# A minibinder for an NlpC/P60 family protein

Our target is an NlpC/P60 family protein from Microbacteriaceae.

Target sequence: MALQLFSTDRPAARAAIVATALSYLGTPYVLGGASHSGIDCSGLTMVAYAAAGVSLAHYVPTQDAAGTPISAAAARPGDLVVFDDEDHVGIYMGNGQVLHAPTEGRDVELDSLSTWSGIAYHFTRLI

Starting binder: REIDVYYDPSDEDVEEAARRVLSKFPGKKVRALAFYDPEDNSIYFVLVDDDGNPYIYRERRRR

The predicted pose of the binder on its target:
């Protein structure tokens, strides 16, 4: 499903996505979760985008397919970072940083993409 | 309070801008992100306080 946002205030929507995602820092990872009591990687992107009125499926390949590929040079805070053949997703926070729900036993964290060297990832723009 | 501020290009001191905004949250811990969006030529400053409340501030760059 391709989502279209007909807002003349796209930068404000992007800021709302980023702000909402940051409010999940420290939330424990729970597979299938989408709340402050527990959340998984695609759940985080889903709840963040809902703050801008964008409805995403709770499934990384569908989220990735809904957007447009973006080069690393053009990536902006709010864009998706999709890892390793759509196995994992986070929200780009600018300056080489990604916010994501990593895996069972860990919490939502802000991480440097430089620590992912040797792992393929790409950027996908939804708005 | 220490701030993680992710800064995209500006002539302004990121720490000075962050301190100005943080003065609105005395005695609170906040996390902050600042970024420039060329689409509206604005700097967005995004904060989340200890209670999880998000705040967004926007400043149009003069250029």
């Amino acid at each position: 499903m391709a989502l279209q946002l007909f807002s003349t205030d796209r930068p404000a929507a992007r800021a709302a996505i980023v702000a909402t995602a940051l409010s999940y820092l420290g939330t424990p990872y729970v597979l299938g979760g989408a709340s402050h009591s527990g959340i998984d990687c695609s759940g985080l992107t889903m709840v963040a985008y809902a703050a801008a009125g964008v409805s995403l499926a709770h499934y990384v390949p569908t989220q990735d397919a809904a957007g447009t590929p973006i080069s690393a040079a053009a990536a902006r805070p709010g864009d998706l970072v999709v890892f390793d053949d759509e196995d994992h997703v986070g929200i780009y926070m600018g300056n080489g940083q990604v916010l994501h729900a990593p895996t069972e036993g860990r919490d939502v964290e802000l991480d440097s993409l430089s620590t992912w060297s040797g792992i393929a990832y790409h950027f996908t723009r939804l708005i | 309070r220490e701030i993680d501020v992710y800064y995209d290009p500006s002539d302004e001191d990121v720490e000075e801008a962050a301190r100005r905004v943080l003065s609105k949250f005395p005695g609170k811990k906040v996390r902050a992100l600042a970024f420039y969006d060329p689409e509206d030529n604005s700097i967005y400053f995004v904060l989340v306080d200890d209670d999880g409340n998000p705040y967004i501030y926007r400043e149009r760059r003069r250029r």

Every structure and binding effect we discuss is computed, not measured.

## 1. L33R + E39Q + D40G + V48I

With L33R + E39Q + D40G + V48I, predicted affinity falls sharply. In the starting binder, Leu33 rests against target Met93, and Glu39 forms a salt bridge with target Arg10. Asp40 touches target Pro11, and Val48 meets target Leu22 and Ser23. The mutant cannot be placed reliably, but we might suspect the charge added at a hydrophobic contact, or the missing acid at 39.

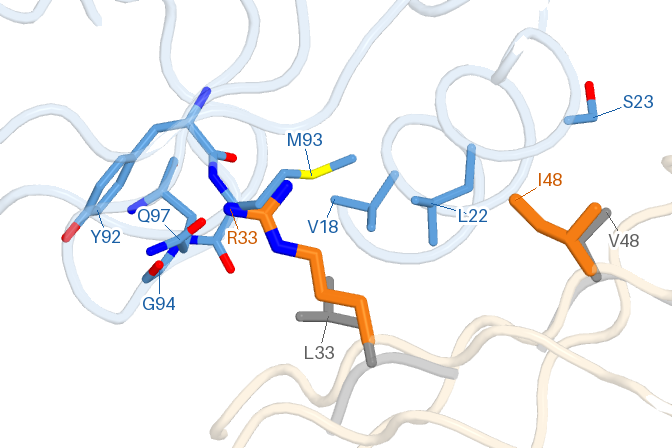
V48I and L33R overlaid on the earlier pose near target Leu22, Ser23 and Met93, with old side chains gray, new ones orange and target residues blue. Throughout, dashed lines are the polar contacts of just the one model drawn; some don't hold up in repeat predictions, and the text doesn't count them.

## 2. A32L + G52R

A32L + G52R is predicted to bind better and becomes the current lead. Gly52 only grazed target Ser23. Arg52 hydrogen-bonds to that residue's backbone and to target Thr27, and lies against target His36. Position 32 makes no lasting contact either way, so the arginine's reach is the likelier explanation, though untested alone.

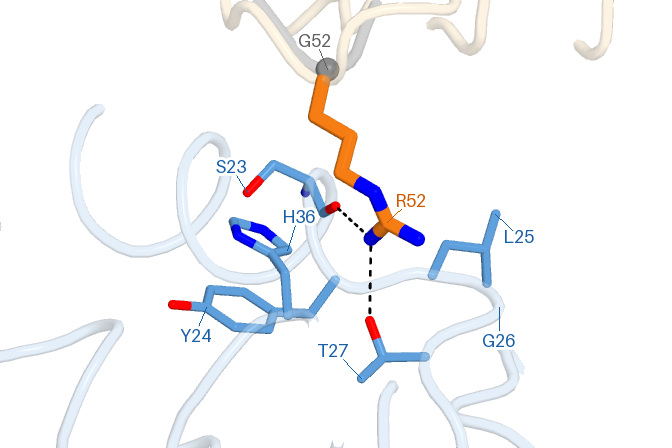
G52R beside target Ser23, Thr27 and His36.

## 3. E2F + P9A + F35W

E2F + P9A + F35W is predicted to be neutral, so we leave it behind. Trp35 keeps the phenylalanine's contacts with target Ala15 and Pro77 and adds Val18. Position 2 stays off the interface, Ala9 gives up a faint touch on target Asn95, and binder Val48 loses target Ser23. There seems to be room for a larger ring at 35.

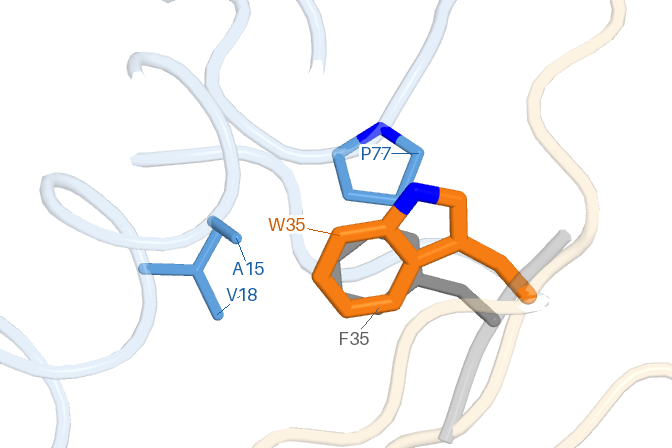
F35W among target Ala15, Val18 and Pro77.

## 4. F35Y + R52E

F35Y + R52E is predicted to bind far more weakly, with no dependable placement. Tyrosine adds a hydroxyl to the ring facing target Ala15 and Pro77. Glutamate cannot donate the hydrogen bonds that Arg52 offered target Ser23 and Thr27. Either edit could be responsible.

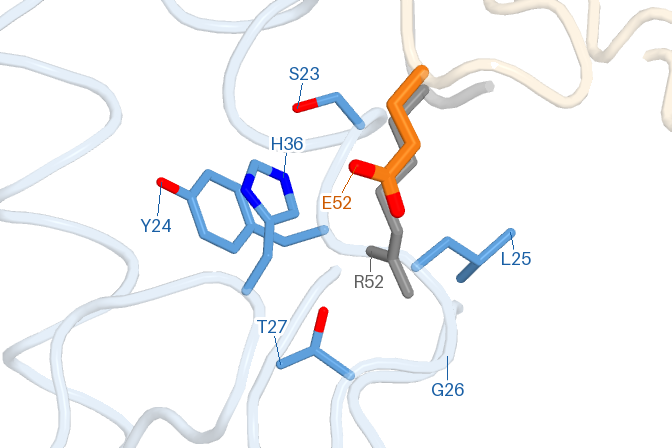
R52E near target Ser23, Thr27 and His36.

## 5. L33K + D37S + E39L

Predicted affinity falls steeply for L33K + D37S + E39L. In the current lead, Asp37 pairs with target Arg14, and Glu39 with target Arg10 and Arg14. This mutant removes both acids and puts a charge beside target Met93. Its position is uncertain, but poorer charge matching is a reasonable inference.

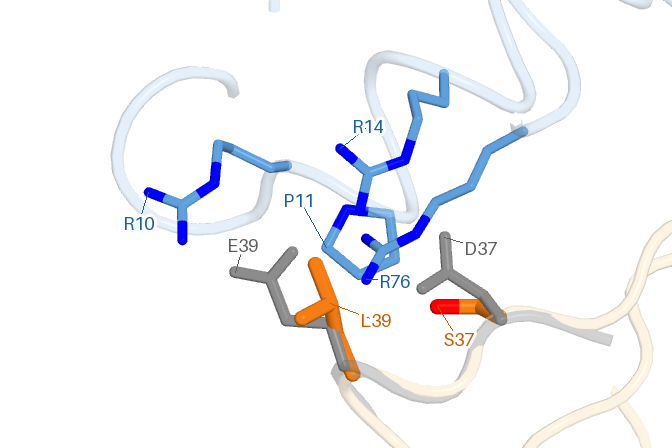
E39L and D37S overlaid on the earlier pose near target Arg10, Pro11 and Arg14.

## 6. L47V + P54Q

L47V + P54Q is predicted to be beneficial, and we carry both edits forward. Gln54 touches target Ala19 just as proline did, and position 47 stays off the interface. Binder Arg31 gains target Leu22, while Arg52 loses its bond to target Thr27. These contacts don't explain the gain, though glutamine and valine may suit the binder's strands better.

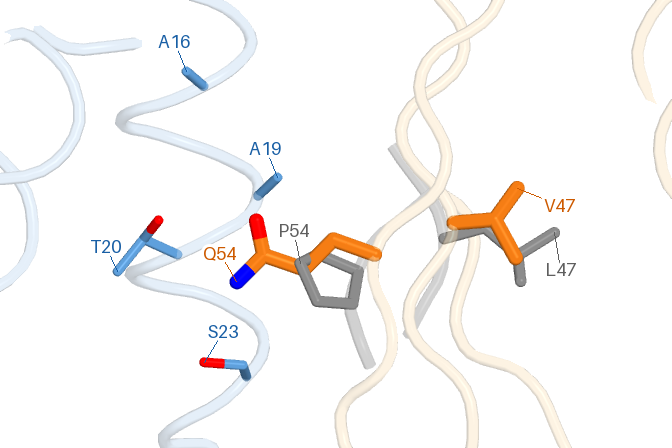
P54Q and L47V, with target Ala16, Ala19, Thr20 and Ser23.

## 7. R31D + E39Q

R31D + E39Q is predicted to be strongly deleterious, and its binding mode is unresolved. Arg31 lay against target Leu22 and Leu25, a greasy surface that probably suits a short acid poorly. Gln39 keeps glutamate's shape but lacks the charge that paired with target Arg10 and Arg14.

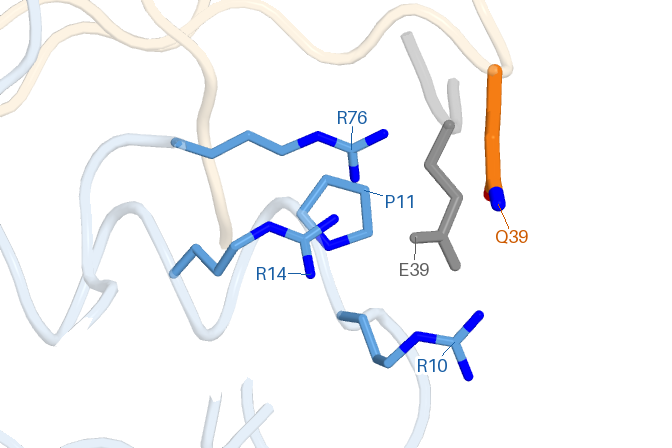
E39Q overlaid on the earlier pose near target Arg10, Pro11 and Arg14.

## 8. P38N + D40P

For P38N + D40P, predicted affinity falls a long way, and no convincing complex emerges. Binder Pro38 leaned on target Arg76, while Asp40 touched target Pro11, close to the like charge of target Asp9. Removing that repulsion sounds helpful, but moving a proline may reshape the loop that presents Glu39.

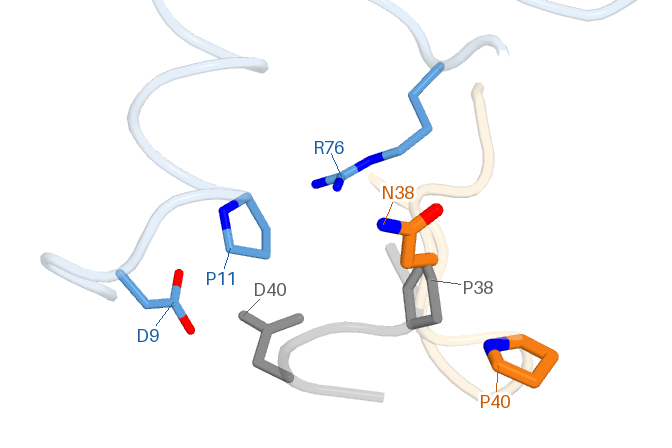
P38N and D40P near target Asp9, Pro11 and Arg76.

## 9. R31V + A34G + F35Y + S42N

R31V + A34G + F35Y + S42N is predicted to bind more tightly and takes over as the current lead. Val31 keeps target Leu25 but loses Leu22, and Tyr35 keeps target Pro77 but loses Ala15 and Val18. Positions 34 and 42 make no lasting contact. Elsewhere, binder Arg58 gains a salt bridge to target Asp9, which may contribute. Tyrosine is evidently acceptable here, so suspicion for mutant 4 shifts toward R52E.

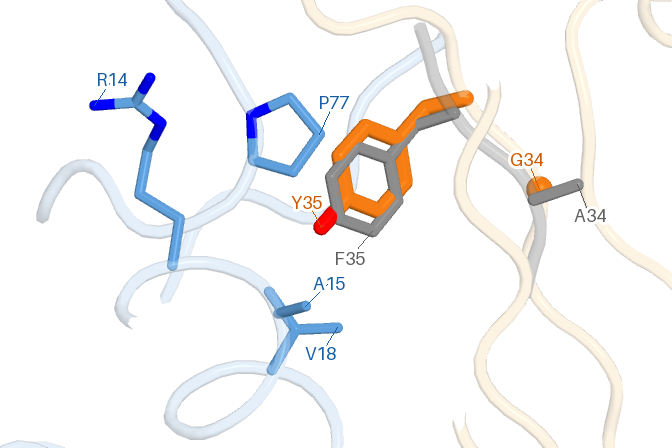
F35Y and A34G, with target Arg14, Ala15, Val18 and Pro77.

## 10. Y6V + Y35K + Q54E

Y6V + Y35K + Q54E is predicted to bind much worse. Binder Tyr6 covered target Gln97 and Leu110, Tyr35 met target Pro77, and Gln54 met target Ala19. Without a trustworthy complex, we can only infer a cost from losing the rings or placing charges beside nonpolar residues.

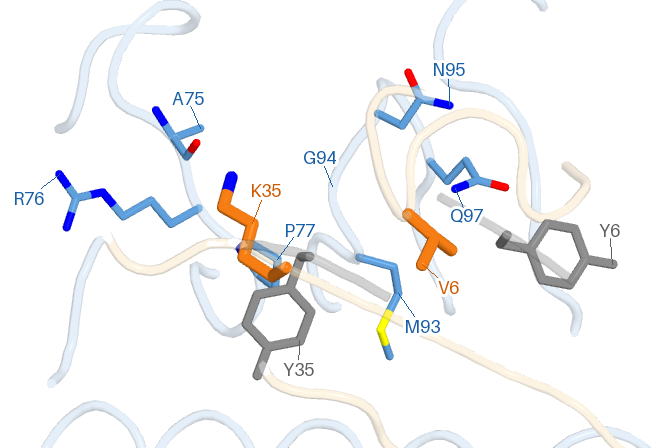
Y35K and Y6V overlaid on the earlier pose near target Pro77, Asn95 and Gln97.

## 11. P26R + F45I + Y57F

With P26R + F45I + Y57F, predicted affinity rises, and this becomes the current lead. None of these positions holds a contact with the target, before or after, although binder Val48 now also reaches target Ala19. The effect may be indirect, through the binder's own fold.

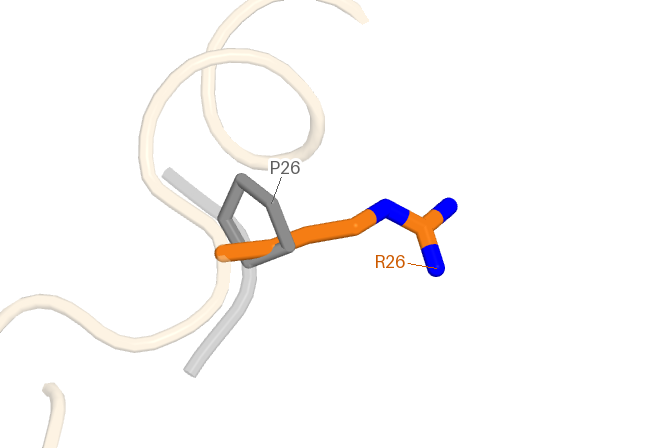
P26R, with no target residue close enough to draw.

## 12. L33F + Y35F + D40N + V48I

L33F + Y35F + D40N + V48I is predicted to be highly deleterious. Phe33 adds target Val18 and Pro77 to the leucine's Leu22 and Met93, and Phe35 adds target Arg14 and Ala15. Asn40 removes the repulsion with target Asp9, and Ile48 keeps the valine's partners.

That all sounds attractive, but look at the neighbors. Binder Val31 loses its contact with target Leu22, Asp37 with target Pro11, and Glu39 its close fit against target Arg10. Perhaps the added bulk disturbs how the binder sits.

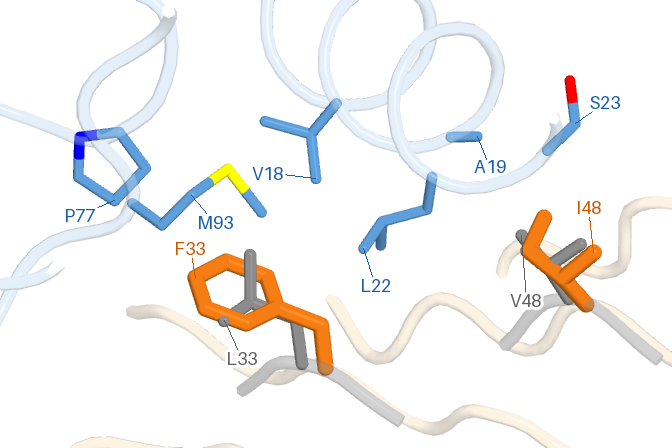
L33F and V48I beside target Val18, Leu22, Ser23 and Met93.

## 13. E39Q + D40Q

E39Q + D40Q is predicted to bind far more weakly and has no reliable docking position. Glu39 was bridging target Arg10 and Arg76, with Asp40 beside target Pro11. Neutralizing both probably sacrifices more attraction to the arginines than it saves in repulsion from target Asp9.

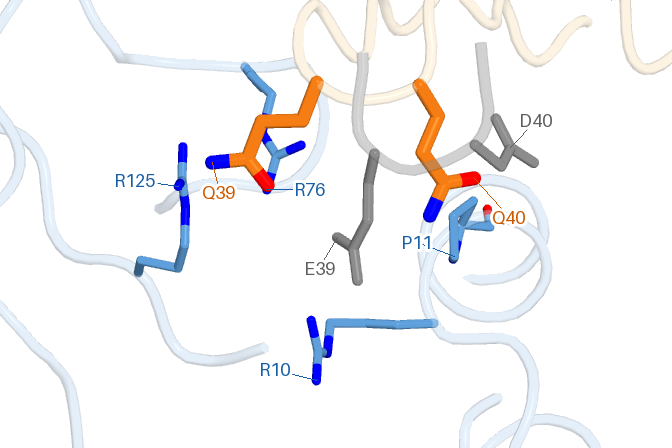
E39Q and D40Q overlaid on the earlier pose near target Arg10, Pro11 and Arg76.

## 14. P38I + Y44I + R58K

Predicted affinity falls with P38I + Y44I + R58K. Ile38 only brushes target Arg76. Ile44 hardly reaches target Ala15, whereas tyrosine covered both it and Pro11. Lys58 loses the salt bridge to target Asp9 and just skims Ser7. New hydrogen bonds, from binder Tyr7's backbone to target Asn95 and from Gln54 to target Thr20, apparently fail to compensate.

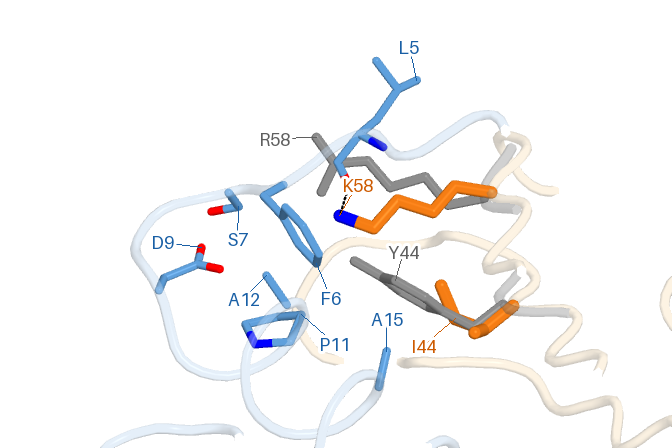
Y44I and R58K near target Ser7, Asp9, Pro11 and Ala15.

## 15. Y7H + D37E + E39L + R52I

Y7H + D37E + E39L + R52I is predicted to bind worse. Leu39 still touches target Pro11 but cannot bridge Arg10 and Arg76, and Glu37 keeps target Arg76 while losing Arg14. Ile52 retains target His36 and adds Ser23, and position 7 still only grazes target Asn95. The lost salt bridges are the likeliest cause.

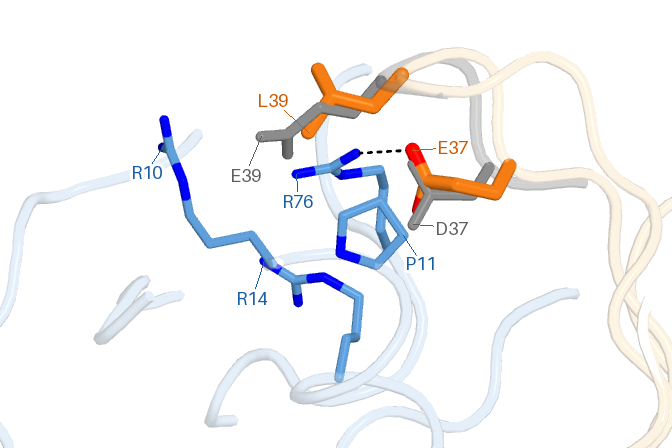
E39L and D37E near target Arg10, Pro11, Arg14 and Arg76.

## 16. E15R + D37E

E15R + D37E leaves predicted affinity about the same, so the current lead stays. Binder position 15 lies in a helix, off the interface. Glu37 reproduces the aspartate's contact with target Pro11 and its bridges to Arg14 and Arg76. Either acid seems to serve, which points to the other edits in mutant 15.

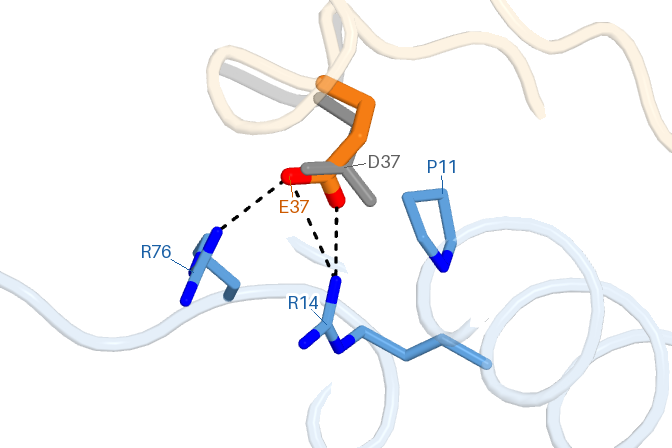
D37E beside target Pro11, Arg14 and Arg76.

## 17. Y6R + D40Q + V46S

With Y6R + D40Q + V46S, predicted affinity falls heavily, and the complex is poorly defined. Binder Tyr6 rested on target Leu110, and Val46 on target Val18 and Ala19. More polar replacements plausibly weaken both hydrophobic contacts, and the loop again loses Asp40 beside target Pro11.

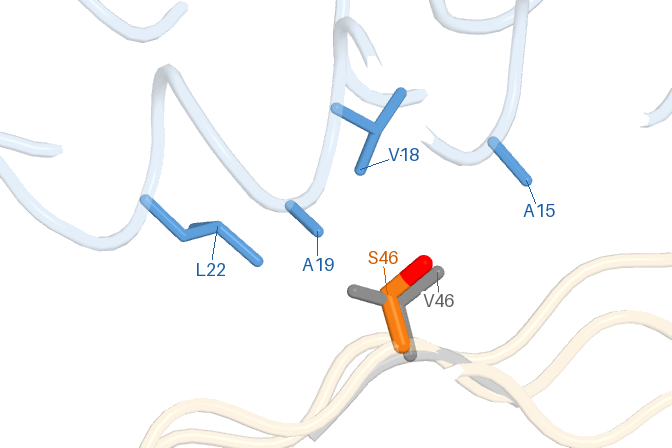
V46S facing target Ala15, Val18, Ala19 and Leu22.

## 18. Y35D + P38E

Y35D + P38E is predicted to bind much more weakly, with no credible placement. The ring against target Pro77 becomes a small acid, and the proline against target Arg76 becomes glutamate. An acid near arginine might look promising, but any attraction is probably outweighed by losing the ring or the loop's rigidity.

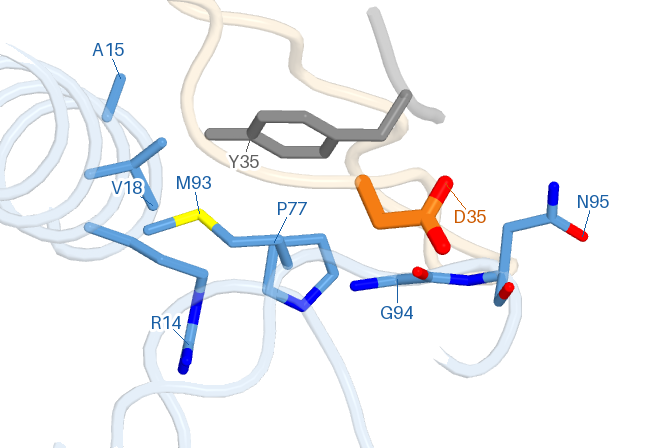
Y35D overlaid on the earlier pose near target Ala15, Val18 and Pro77.

## What the predictions favor

The best design is mutant 11, which also carries the edits of mutants 2, 6 and 9. It is predicted to bind far better than the start, with a confidently modeled interface.

Final binder: REIDVYYDPSDEDVEEAARRVLSKFRGKKVVLLGYYDPEDNNIYIVVVDDDRNQYIFRERRRR

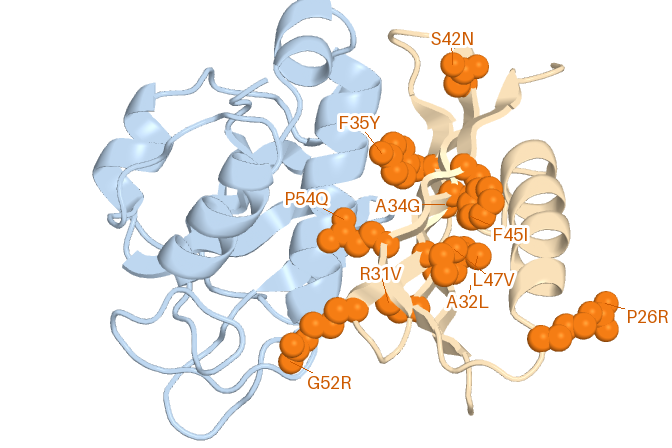
The final complex, with the target pale blue, the binder pale orange and side chains that differ from the start as orange spheres.

So what does this target want? Since the edits came in groups, each preference is an inference.

First, the predictions favor hydrophobic strands across target Ala15, Val18, Ala19, Leu22, Leu25 and Met93, supplied by binder Val31, Leu33, Val46, Val48 and Ile56. They favor aromatic rings at binder positions 6, 35 and 44, against target Leu110, Pro77 and Pro11 respectively.

Second, they favor an acidic turn facing target Arg10, Arg14 and Arg76: aspartate or glutamate at binder position 37, then Pro38, Glu39 and Asp40. Every mutant that replaces one of those last three is predicted to bind worse, even though Asp40 sits near a like charge.

Third, at the edges, they favor binder Arg52 against target His36 and binder Arg58 paired with target Asp9.

The changes to avoid are neutralizing the turn, removing its proline, putting charges at 33 or 35 or acids at 31 or 52, and assuming that bulkier side chains with more contacts will improve predicted affinity.